The surface we are looking at today belongs to a polymerase beta nucleotidyltransferase domain-containing protein from Thermofilum sp. It takes in the N terminus, one face of the helix that follows, and the end of a later helix where it turns into a loop. Our binder, a nanobody of 113 residues, lay across all three. Every structure and every change in binding here came from computer predictions, and none was measured.

Here is the target: MDREILKIIRNSILDVAERYNIEIDRIILFGSRARGDHREDSDWDILIIVRDFYGKRVLDDFWLDVKRKLVGEGIISEILVVDREKYERYRHLTGFVYYWAEKEGILVT

And here is the starting nanobody: QVQLQESGGGLVQAGGSLRLSCAASGNTSLAAIMGWYRQAPGKEREFVAAISRGGTTVYADSVKGRFTISRDNAKNTVYLQMNSLKPEDTAVYYCASLQYGYWGQGTQVTVSS

In silico complex, binder last:
Amino acid sequence: MDREILKIIRNSILDVAERYNIEIDRIILFGSRARGDHREDSDWDILIIVRDFYGKRVLDDFWLDVKRKLVGEGIISEILVVDREKYERYRHLTGFVYYWAEKEGILVT
Amino acid sequence: QVQLQESGGGLVQAGGSLRLSCAASGNTSLAAIMGWYRQAPGKEREFVAAISRGGTTVYADSVKGRFTISRDNAKNTVYLQMNSLKPEDTAVYYCASLQYGYWGQGTQVTVSS
């Protein structure tokens, strides 16, 4: 059932990205649901990797609309948005969530 | 605890249509993510379709373009419109609350050639 919920999350994100003309590189589930130690009421921790840096204002607006979309779906989530270059630069550093997404995450798309 | 009751199953000839309904009762409304699964004899239960509270959908490839999931939040009901039915669609259809893992008892759909 989690796999099908992740497809709903993916489709919601892709719908918003289309309105922004943003290309999605990857969507990664991380946190307790990716580890399998979650509760049924745990948040969905989602990392969205966009292909390019579209500017801080654009990415902040995109983040907000994704969050609003998922609230409307009834999905309690923690959303992070990062461009591909920044993700690749930091994914090996243990102080960044990108490391844990790379290490333990589940590719949604 | 939510109880899910399916209805609308039956026998139909290939190429025909059926509309399944799933009513939720108990102390709560429909869950945020509702769906339909099916199980044919001798096969594993498989995903058919899901819909969020906000109306975002996902379909199994085998039913895209033929089946439509919908929900009426005010009536606490989920529907599955099944068009262009094939004998391969013969199964017990289960309504599901995906976040909580609850199932209905199922309704039989039989598509004759």
């Amino acid at each position: 059932m989690d796999r099908e919920i992740l497809k709903i999350i993916r489709n919601s994100i892709l719908d918003v990205a289309e309105r922004y003309n943003i290309e999605i590189d990857r969507i990664i589930l991380f946190g307790s649901r990716a580890r399998g130690d979650h509760r049924e009421d745990s948040d969905w921790d989602i990392l969205i990797i966009v292909r390019d840096f579209y500017g801080k204002r654009v990415l902040d607006d995109f983040w907000l609309d994704v969050k609003r979309k998922l609230v409307g779906e009834g999905i309690i989530s923690e959303i992070l948005v990062v461009d591909r270059e920044k993700y690749e630069r930091y994914r090996h550093l243990t102080g960044f969530v990108y490391y844990w997404a790379e290490k333990e995450g589940i590719l949604v798309t | 605890q939510v109880q899910l009751q399916e209805s609308g199953g039956g026998l139909v000839q290939a190429g025909g249509s059926l509309r399944l309904s799933c009513a939720a009762s108990g102390n709560t409304s429909l869950a945020a993510i509702m769906g339909w699964y099916r199980q044919a004899p001798g096969k594993e239960r498989e995903f058919v379709a899901a819909i969020s509270r906000g109306g975002t959908t996902v379909y199994a490839d085998s039913v895209k373009g033929r089946f439509t999931i919908s929900r009426d939040n005010a009536k606490n009901t989920v529907y599955l419109q099944m068009n262009s039915l094939k004998p391969e669609d013969t199964a017990v259809y289960y309504c599901a609350s995906l976040q909580y893992g609850y199932w209905g008892q199922g309704t039989q759909v039989t598509v004759s050639s």

Numbering runs sequentially along each chain, with no antibody scheme. At the start, the binder's I33, in CDR1, rested on a hydrophobic patch made by target I5, I8 and I75. CDR2 gathered hydrogen bonds around target E73, while CDR3 and the framework covered target M1, E4 and I5. A script chose the swaps, all in the binder, and each mutant was built on and compared with the best design so far, the incumbent.

The first mutant combined S52T and G54R in CDR2. S52 had hydrogen-bonded to target E73, and the backbone of G54 to target G72 and E73. The pair was predicted to impair binding severely. No reliable complex emerged, so there were no new contacts to inspect. Threonine keeps a hydroxyl, but its extra methyl may have crowded the glutamate, or the arginine may have fitted poorly.

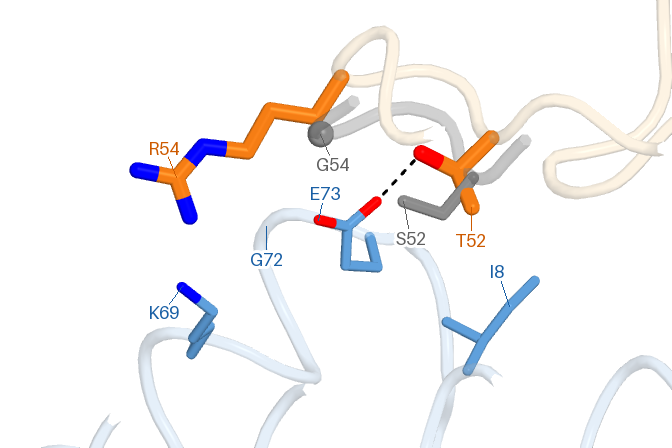
G54R and S52T beside target I8, K69, G72 and E73, with old side chains gray, new ones orange and target residues blue. Dashes in these pictures mark polar contacts in a single prediction; the discussion ignores those that don't recur across predictions.

Next came I51F with T57S. I51 had no consistent partner, and T57 reached target N11 through a backbone hydrogen bond. For this mutant, predicted association was heavily disfavored relative to the incumbent, and its placement was uncertain. Serine could make the same backbone bond, so the trouble may have lain in the shape of CDR2 itself.

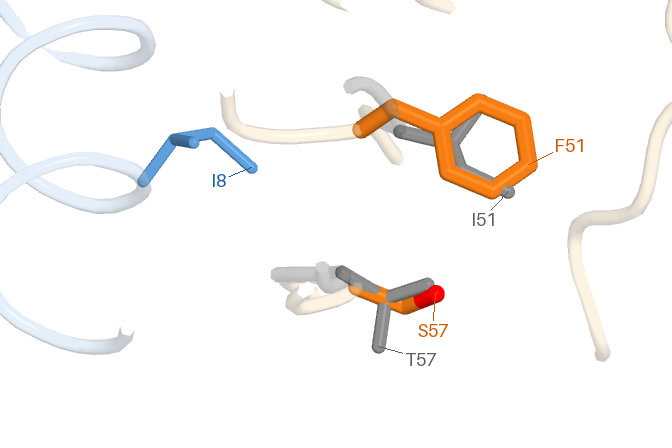
T57S and I51F, shown with target I8.

Now consider G54L with Y100Q. The glycine had offered only backbone to target G72 and E73, and Y100, in CDR3, had grazed target E40. Bearing these substitutions, the binder was predicted to bind more strongly, and it became the incumbent. L54 lay against target G72 and E73 and kept the backbone bond to E73, although the backbone-to-backbone bonds from binder positions 53 and 54 were lost. Q100 made no lasting contact, which suggests, without proving it, that the surface buried by leucine made the difference.

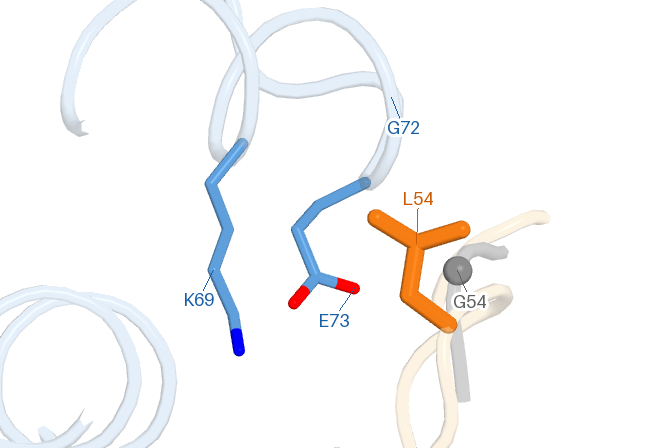
G54L beside target K69, G72 and E73.

On that background came A32H and R53I. A32, in CDR1, had brushed target E73 and G74, while R53 hydrogen-bonded to the backbone of target G72. With these swaps, the binder was expected to bind far less tightly, and it found no convincing position. Losing the arginine's bond while enlarging a nearby residue may have been more than this version of the interface could absorb.

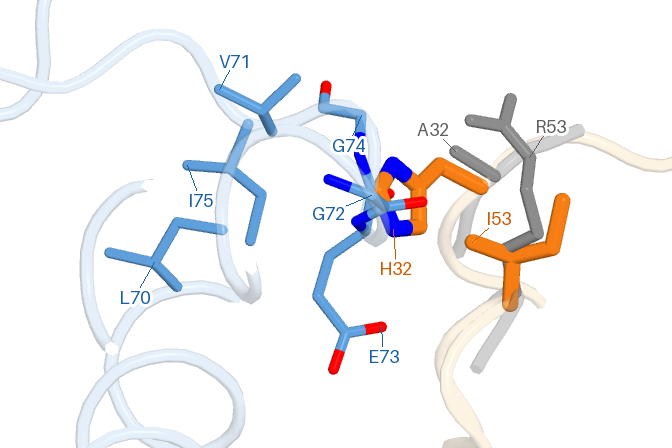
A32H and R53I along target residues L70 to I75.

The following mutant joined A32H to Q99L and Y102V. A32 had only skimmed the target, Q99 had hydrogen-bonded to the backbone of target G74, and Y102 had no regular contact. Together, the swaps were computed to impair binding. Yet H32 leaned on target E73 and G74 and bonded to the E73 backbone, L99 met target I5, and V102 just reached target M1. Elsewhere, binder T56 lost its bond to target E73, and binder Y37 its packing on target M1. Those losses may have outweighed the gains.

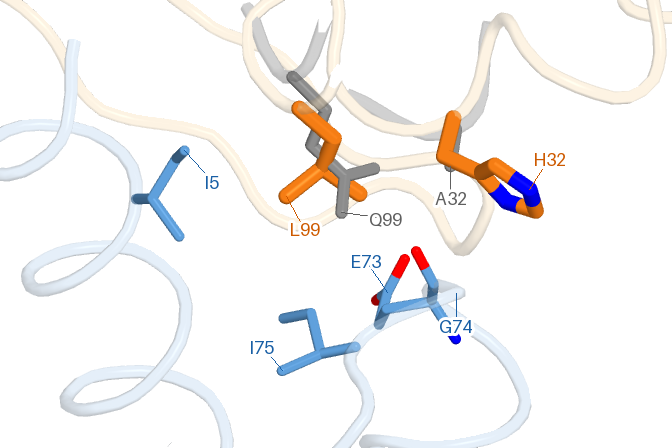
Q99L and A32H with target I5, E73, G74 and I75.

What about two positive charges, A32K and S52R? Both old residues sat by target E73, the alanine lightly touching it and the serine hydrogen-bonded. For the binder carrying them, computed association was strongly disfavored relative to the incumbent, with no dependable arrangement of the chains. Opposite charges attract, but lysine and arginine are long, and there may have been no room for them.

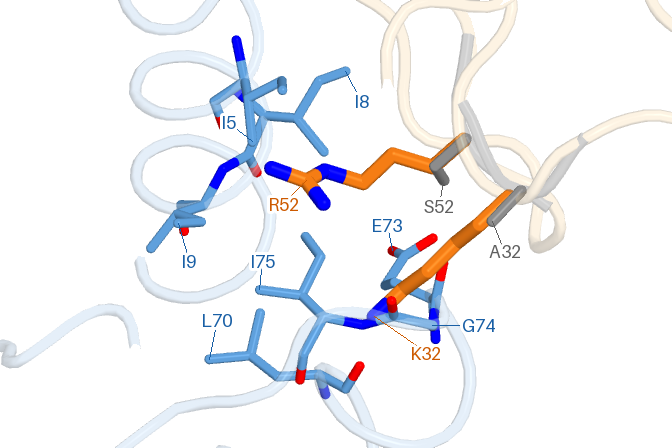
A32K and S52R near target I8, E73, G74 and I75.

A32K was also tried with V58F and S97V. V58 had nestled against target K7 and I8, while A32 made glancing contact with target E73 and G74, and S97 with target M1. Bearing all three, the binder was modelled as binding much less strongly and could not be placed with assurance. A phenyl ring may have been too bulky against the helix, though any of the swaps could have contributed.

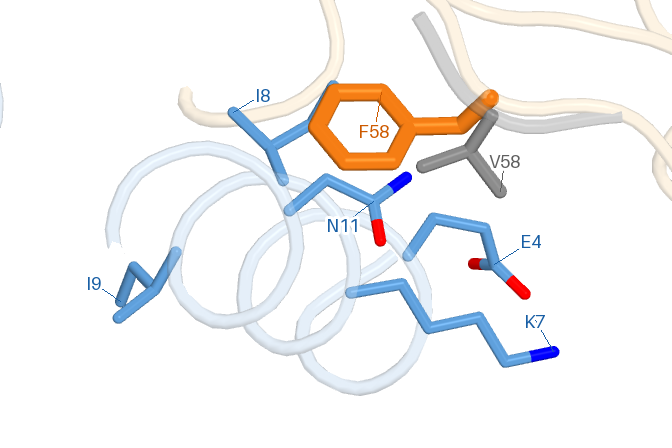
V58F against the target helix at E4, K7, I8 and N11.

Then came L54W and T57V. L54 had covered target G72 and E73, and the T57 backbone had bonded to target N11. With this pair, the binder was expected to bind much less tightly. Its contacts were left unresolved. Perhaps tryptophan overfilled a spot that accommodated leucine, or perhaps CDR2 depended on the threonine's hydroxyl.

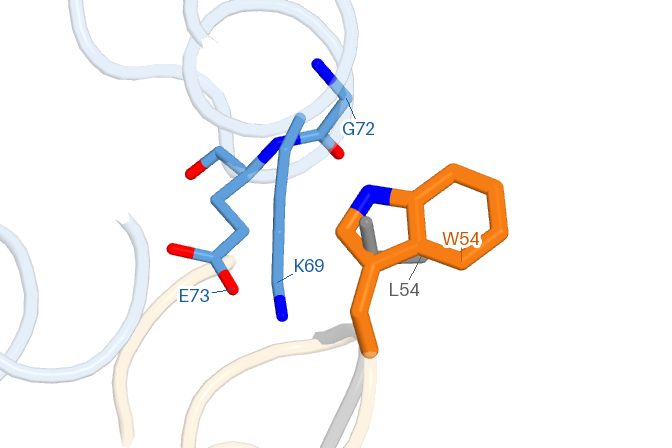
L54W beside target K69, G72 and E73.

V58A and L98G made two side chains smaller. V58 had rested on target K7 and I8, and L98 on target M1 and I5. These swaps were predicted to weaken binding a great deal, and no clear binding mode remained. The likely cost was hydrophobic contact at two places at once, and glycine may also have loosened CDR3.

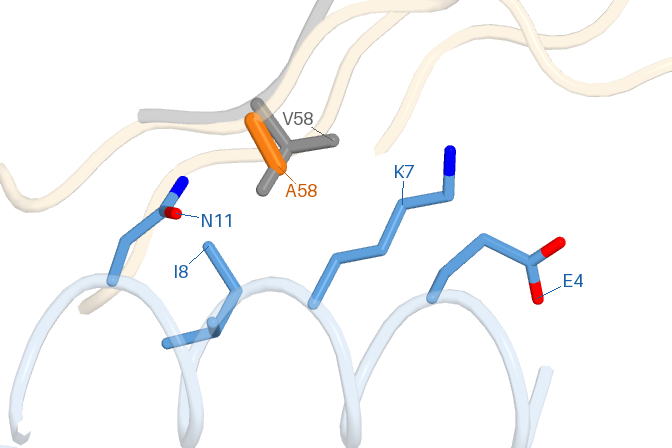
V58A with target E4, K7, I8 and N11.

Back in CDR2, S52R was paired with R53K. The serine had hydrogen-bonded to target E73, and the arginine to the backbone of target G72. For this mutant, predicted association fell far below the incumbent's, and the structure was too uncertain to read. R53K preserved charge, so my suspicion falls on enlarging position 52, although that swap was not isolated.

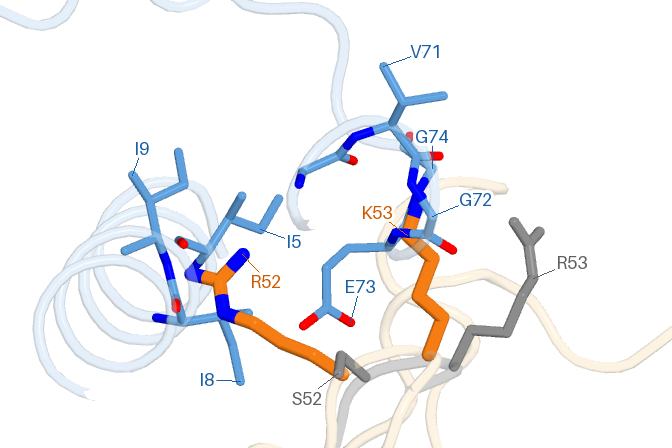
S52R and R53K near target I8, G72 and E73.

A50Y and G101Y put tyrosines at two lightly engaged sites, where A50 had just reached target I8 and G101 target M1. Bearing both rings, the binder was predicted to bind far less strongly, with no settled orientation. A light contact need not mean spare room, and either ring may have held the surfaces apart.

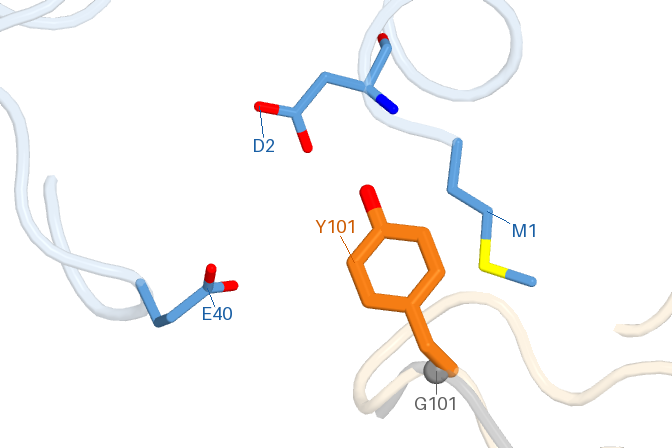
G101Y with target M1, D2 and E40.

Another mutant combined T56S with Q99L and Y102V. T56 had pressed against target I8 and N11 and hydrogen-bonded to target S12 and E73. Q99 had bonded to the backbone of target G74, and Y102 had no steady partner. With these three, the binder was expected to bind more tightly, and it took over as incumbent.

S56 now hydrogen-bonded to target N11, as binder T57 lost its bond there. L99 settled on target I5, V102 grazed target M1, and the backbone of binder R53 gained a bond to target E73. Leucine suits a hydrophobic partner, but the same CDR3 swaps had lost alongside A32H. The difference presumably lay in having serine at 56, keeping alanine at 32, or both.

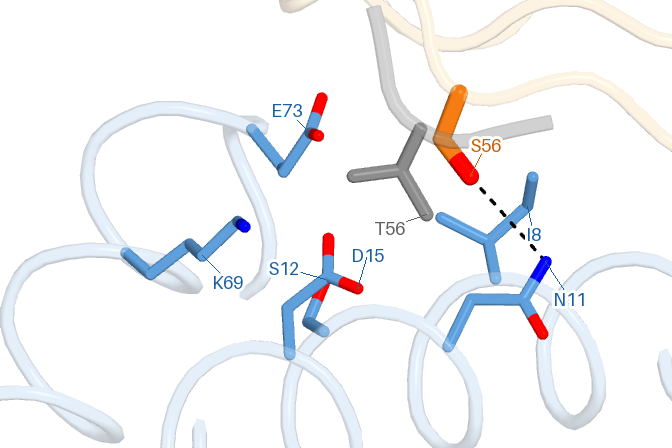
T56S among target I8, N11, S12 and E73.

From there, L99F and G101N altered CDR3, where L99 had lain on target I5 and G101 had skimmed target M1. The two were predicted to impair binding badly, leaving no trustworthy complex. The rigid ring may have fitted less well than leucine, or the loop may have needed a backbone shape that glycine adopts most easily.

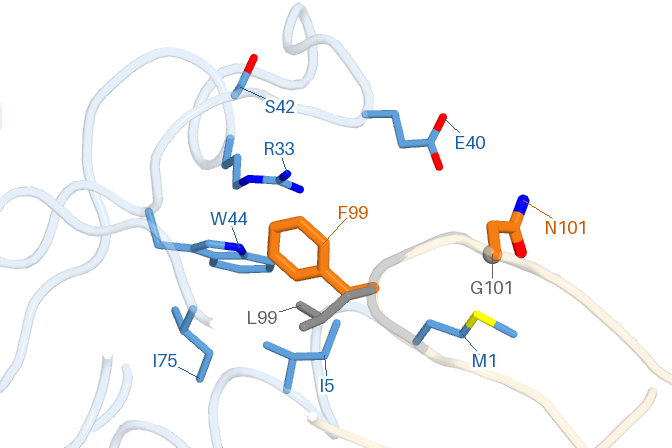
L99F and G101N near target M1, I5, E40 and I75.

Next were I33R and L98F. I33 had contacted target I5, I8 and I75, and L98 target M1 and I5. For the binder carrying both, modelled association was greatly disfavored relative to the incumbent. No new contacts could be assigned, but burying a charge among three isoleucines would be costly, and the phenylalanine may have added crowding.

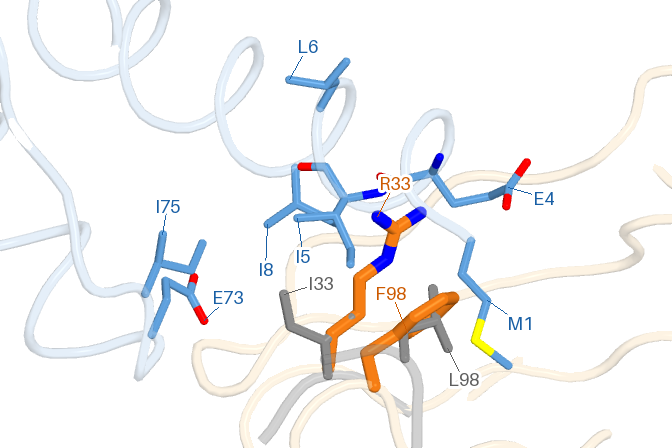
I33R and L98F facing target M1, I5, I8 and I75.

T57N came with L98V. By now T57 only brushed target N11, while L98 still sat against target M1 and I5. Bearing these substitutions, the binder was computed to bind much less strongly, and where it sat was unclear. Valine is hydrophobic but shorter than leucine, so it may have failed to reach. An effect of asparagine on CDR2 is also possible.

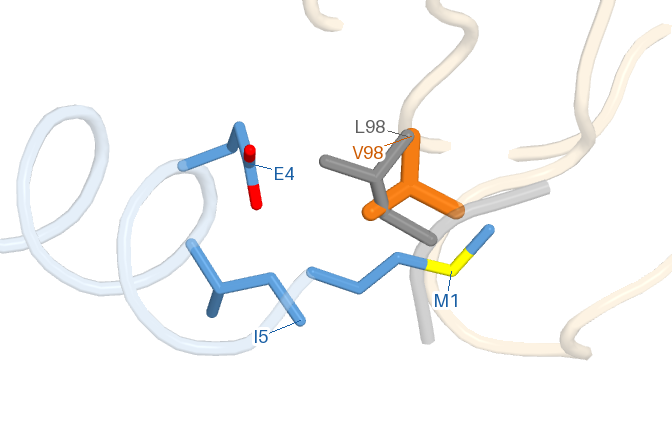
L98V with target M1, E4 and I5.

Now take L54G with Q100K. The leucine had lain over target G72 and E73, and the glutamine had lightly touched target E40. With these swaps, the binder was expected to bind less tightly. G54 recovered its backbone bond to target G72, and K100 rested on target E40, but the leucine's packing disappeared, as did the bonds from binder R53 to target G72 and E73. Other contacts gained nearby apparently did not compensate. This again pointed to leucine at 54, though position 100 had changed both times.

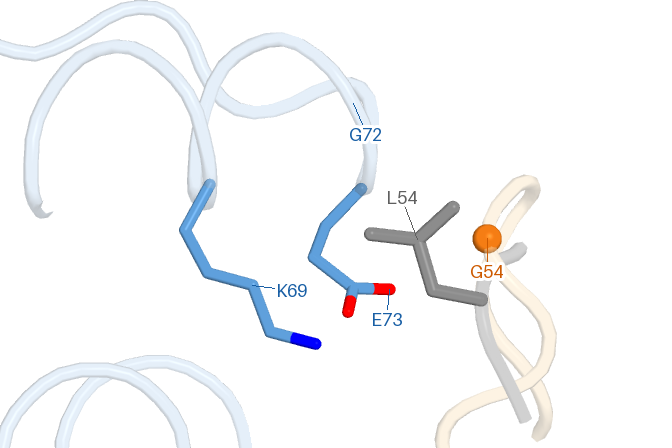
L54G beside target K69, G72 and E73.

A32H and R53I then came up again, on an incumbent that now carried T56S, Q99L and Y102V. A32 had grazed target E73, while R53 had leaned on that glutamate and hydrogen-bonded to both it and target G72. Here the pair was predicted to improve binding, and it was carried forward. H32 fitted against target E73 and G74, I53 made only faint contact with target G72 and E73, and binder I33 lost its packing on target I5.

The histidine's added surface may have helped, but the contacts do not explain why the same pair had fared so badly before. Its predicted effect depended on the rest of the binder.

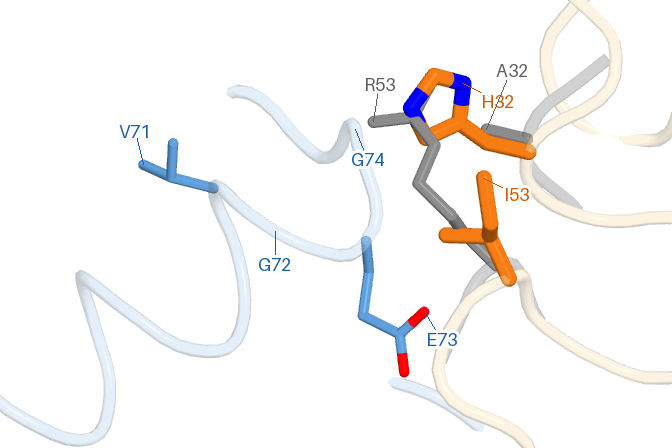
R53I and A32H along target V71, G72, E73 and G74.

S52Y and S56R replaced two serines in CDR2. S52 had touched target I8 and hydrogen-bonded to target E73, and S56 had bonded to target N11. For this mutant, predicted association was sharply disfavored relative to the incumbent, and no credible complex formed. Large side chains plausibly displaced those short-range bonds and pushed CDR2 off the helix.

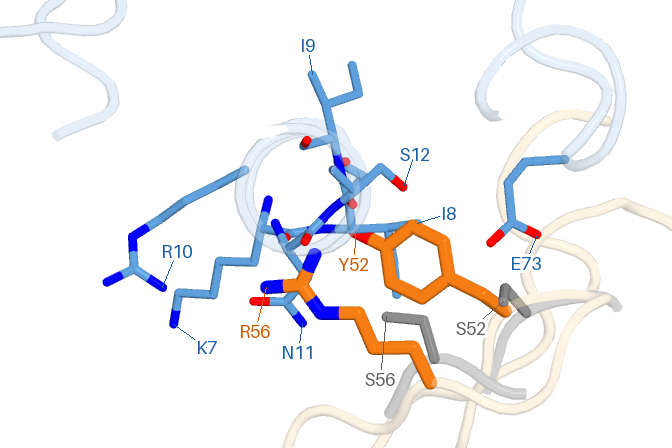
S52Y and S56R near target I8, N11, S12 and E73.

That left, as the best design overall, the nanobody carrying A32H, R53I, G54L, T56S, Q99L, Y100Q and Y102V. It was predicted to bind far better than the starting design, with a confidently modelled interface.

Here is its sequence: QVQLQESGGGLVQAGGSLRLSCAASGNTSLAHIMGWYRQAPGKEREFVAAISILGSTVYADSVKGRFTISRDNAKNTVYLQMNSLKPEDTAVYYCASLLQGVWGQGTQVTVSS

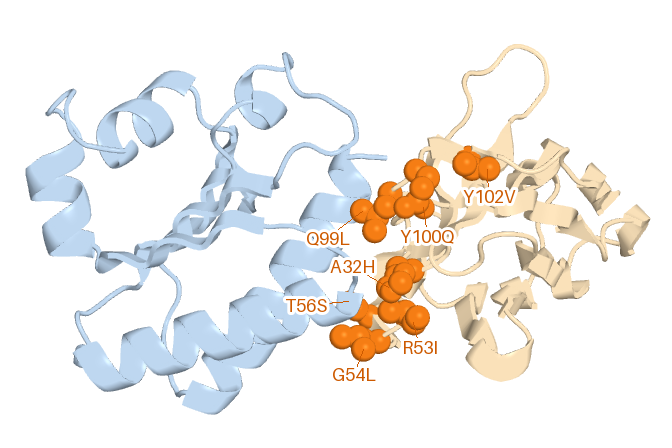
The whole final complex, with the target pale blue, the binder pale orange and the side chains that differ from the start as orange spheres.

So what did this target want? The swaps always came in groups, so the lessons for single positions are inferences. Over the target's M1, I5, I8 and I75, the predictions favored medium-sized aliphatic side chains, supplied by binder I33, V58, L98 and L99. The framework aromatics Y37, F47 and W103, never varied, covered target M1 and E4, with Y37 hydrogen-bonding to E4.

In CDR2, the predictions favored small hydroxyl-bearing residues, with S52 bonding to target E73, and S56 and the backbone of T57 to target N11. Around target G72 to G74, they favored packing from binder L54 and H32, although the histidine came out ahead only with I53, and only once S56, L99 and V102 were present.

They argued against enlarging binder S52, putting a charge at I33, resizing V58 or L98, and replacing T57 or G101. Every mutant that introduced phenylalanine, tyrosine or tryptophan lost, as did every one that introduced lysine or arginine, despite the target's glutamates. What the predictions favored on this surface was a close hydrophobic fit, with short polar side chains making hydrogen bonds beside it.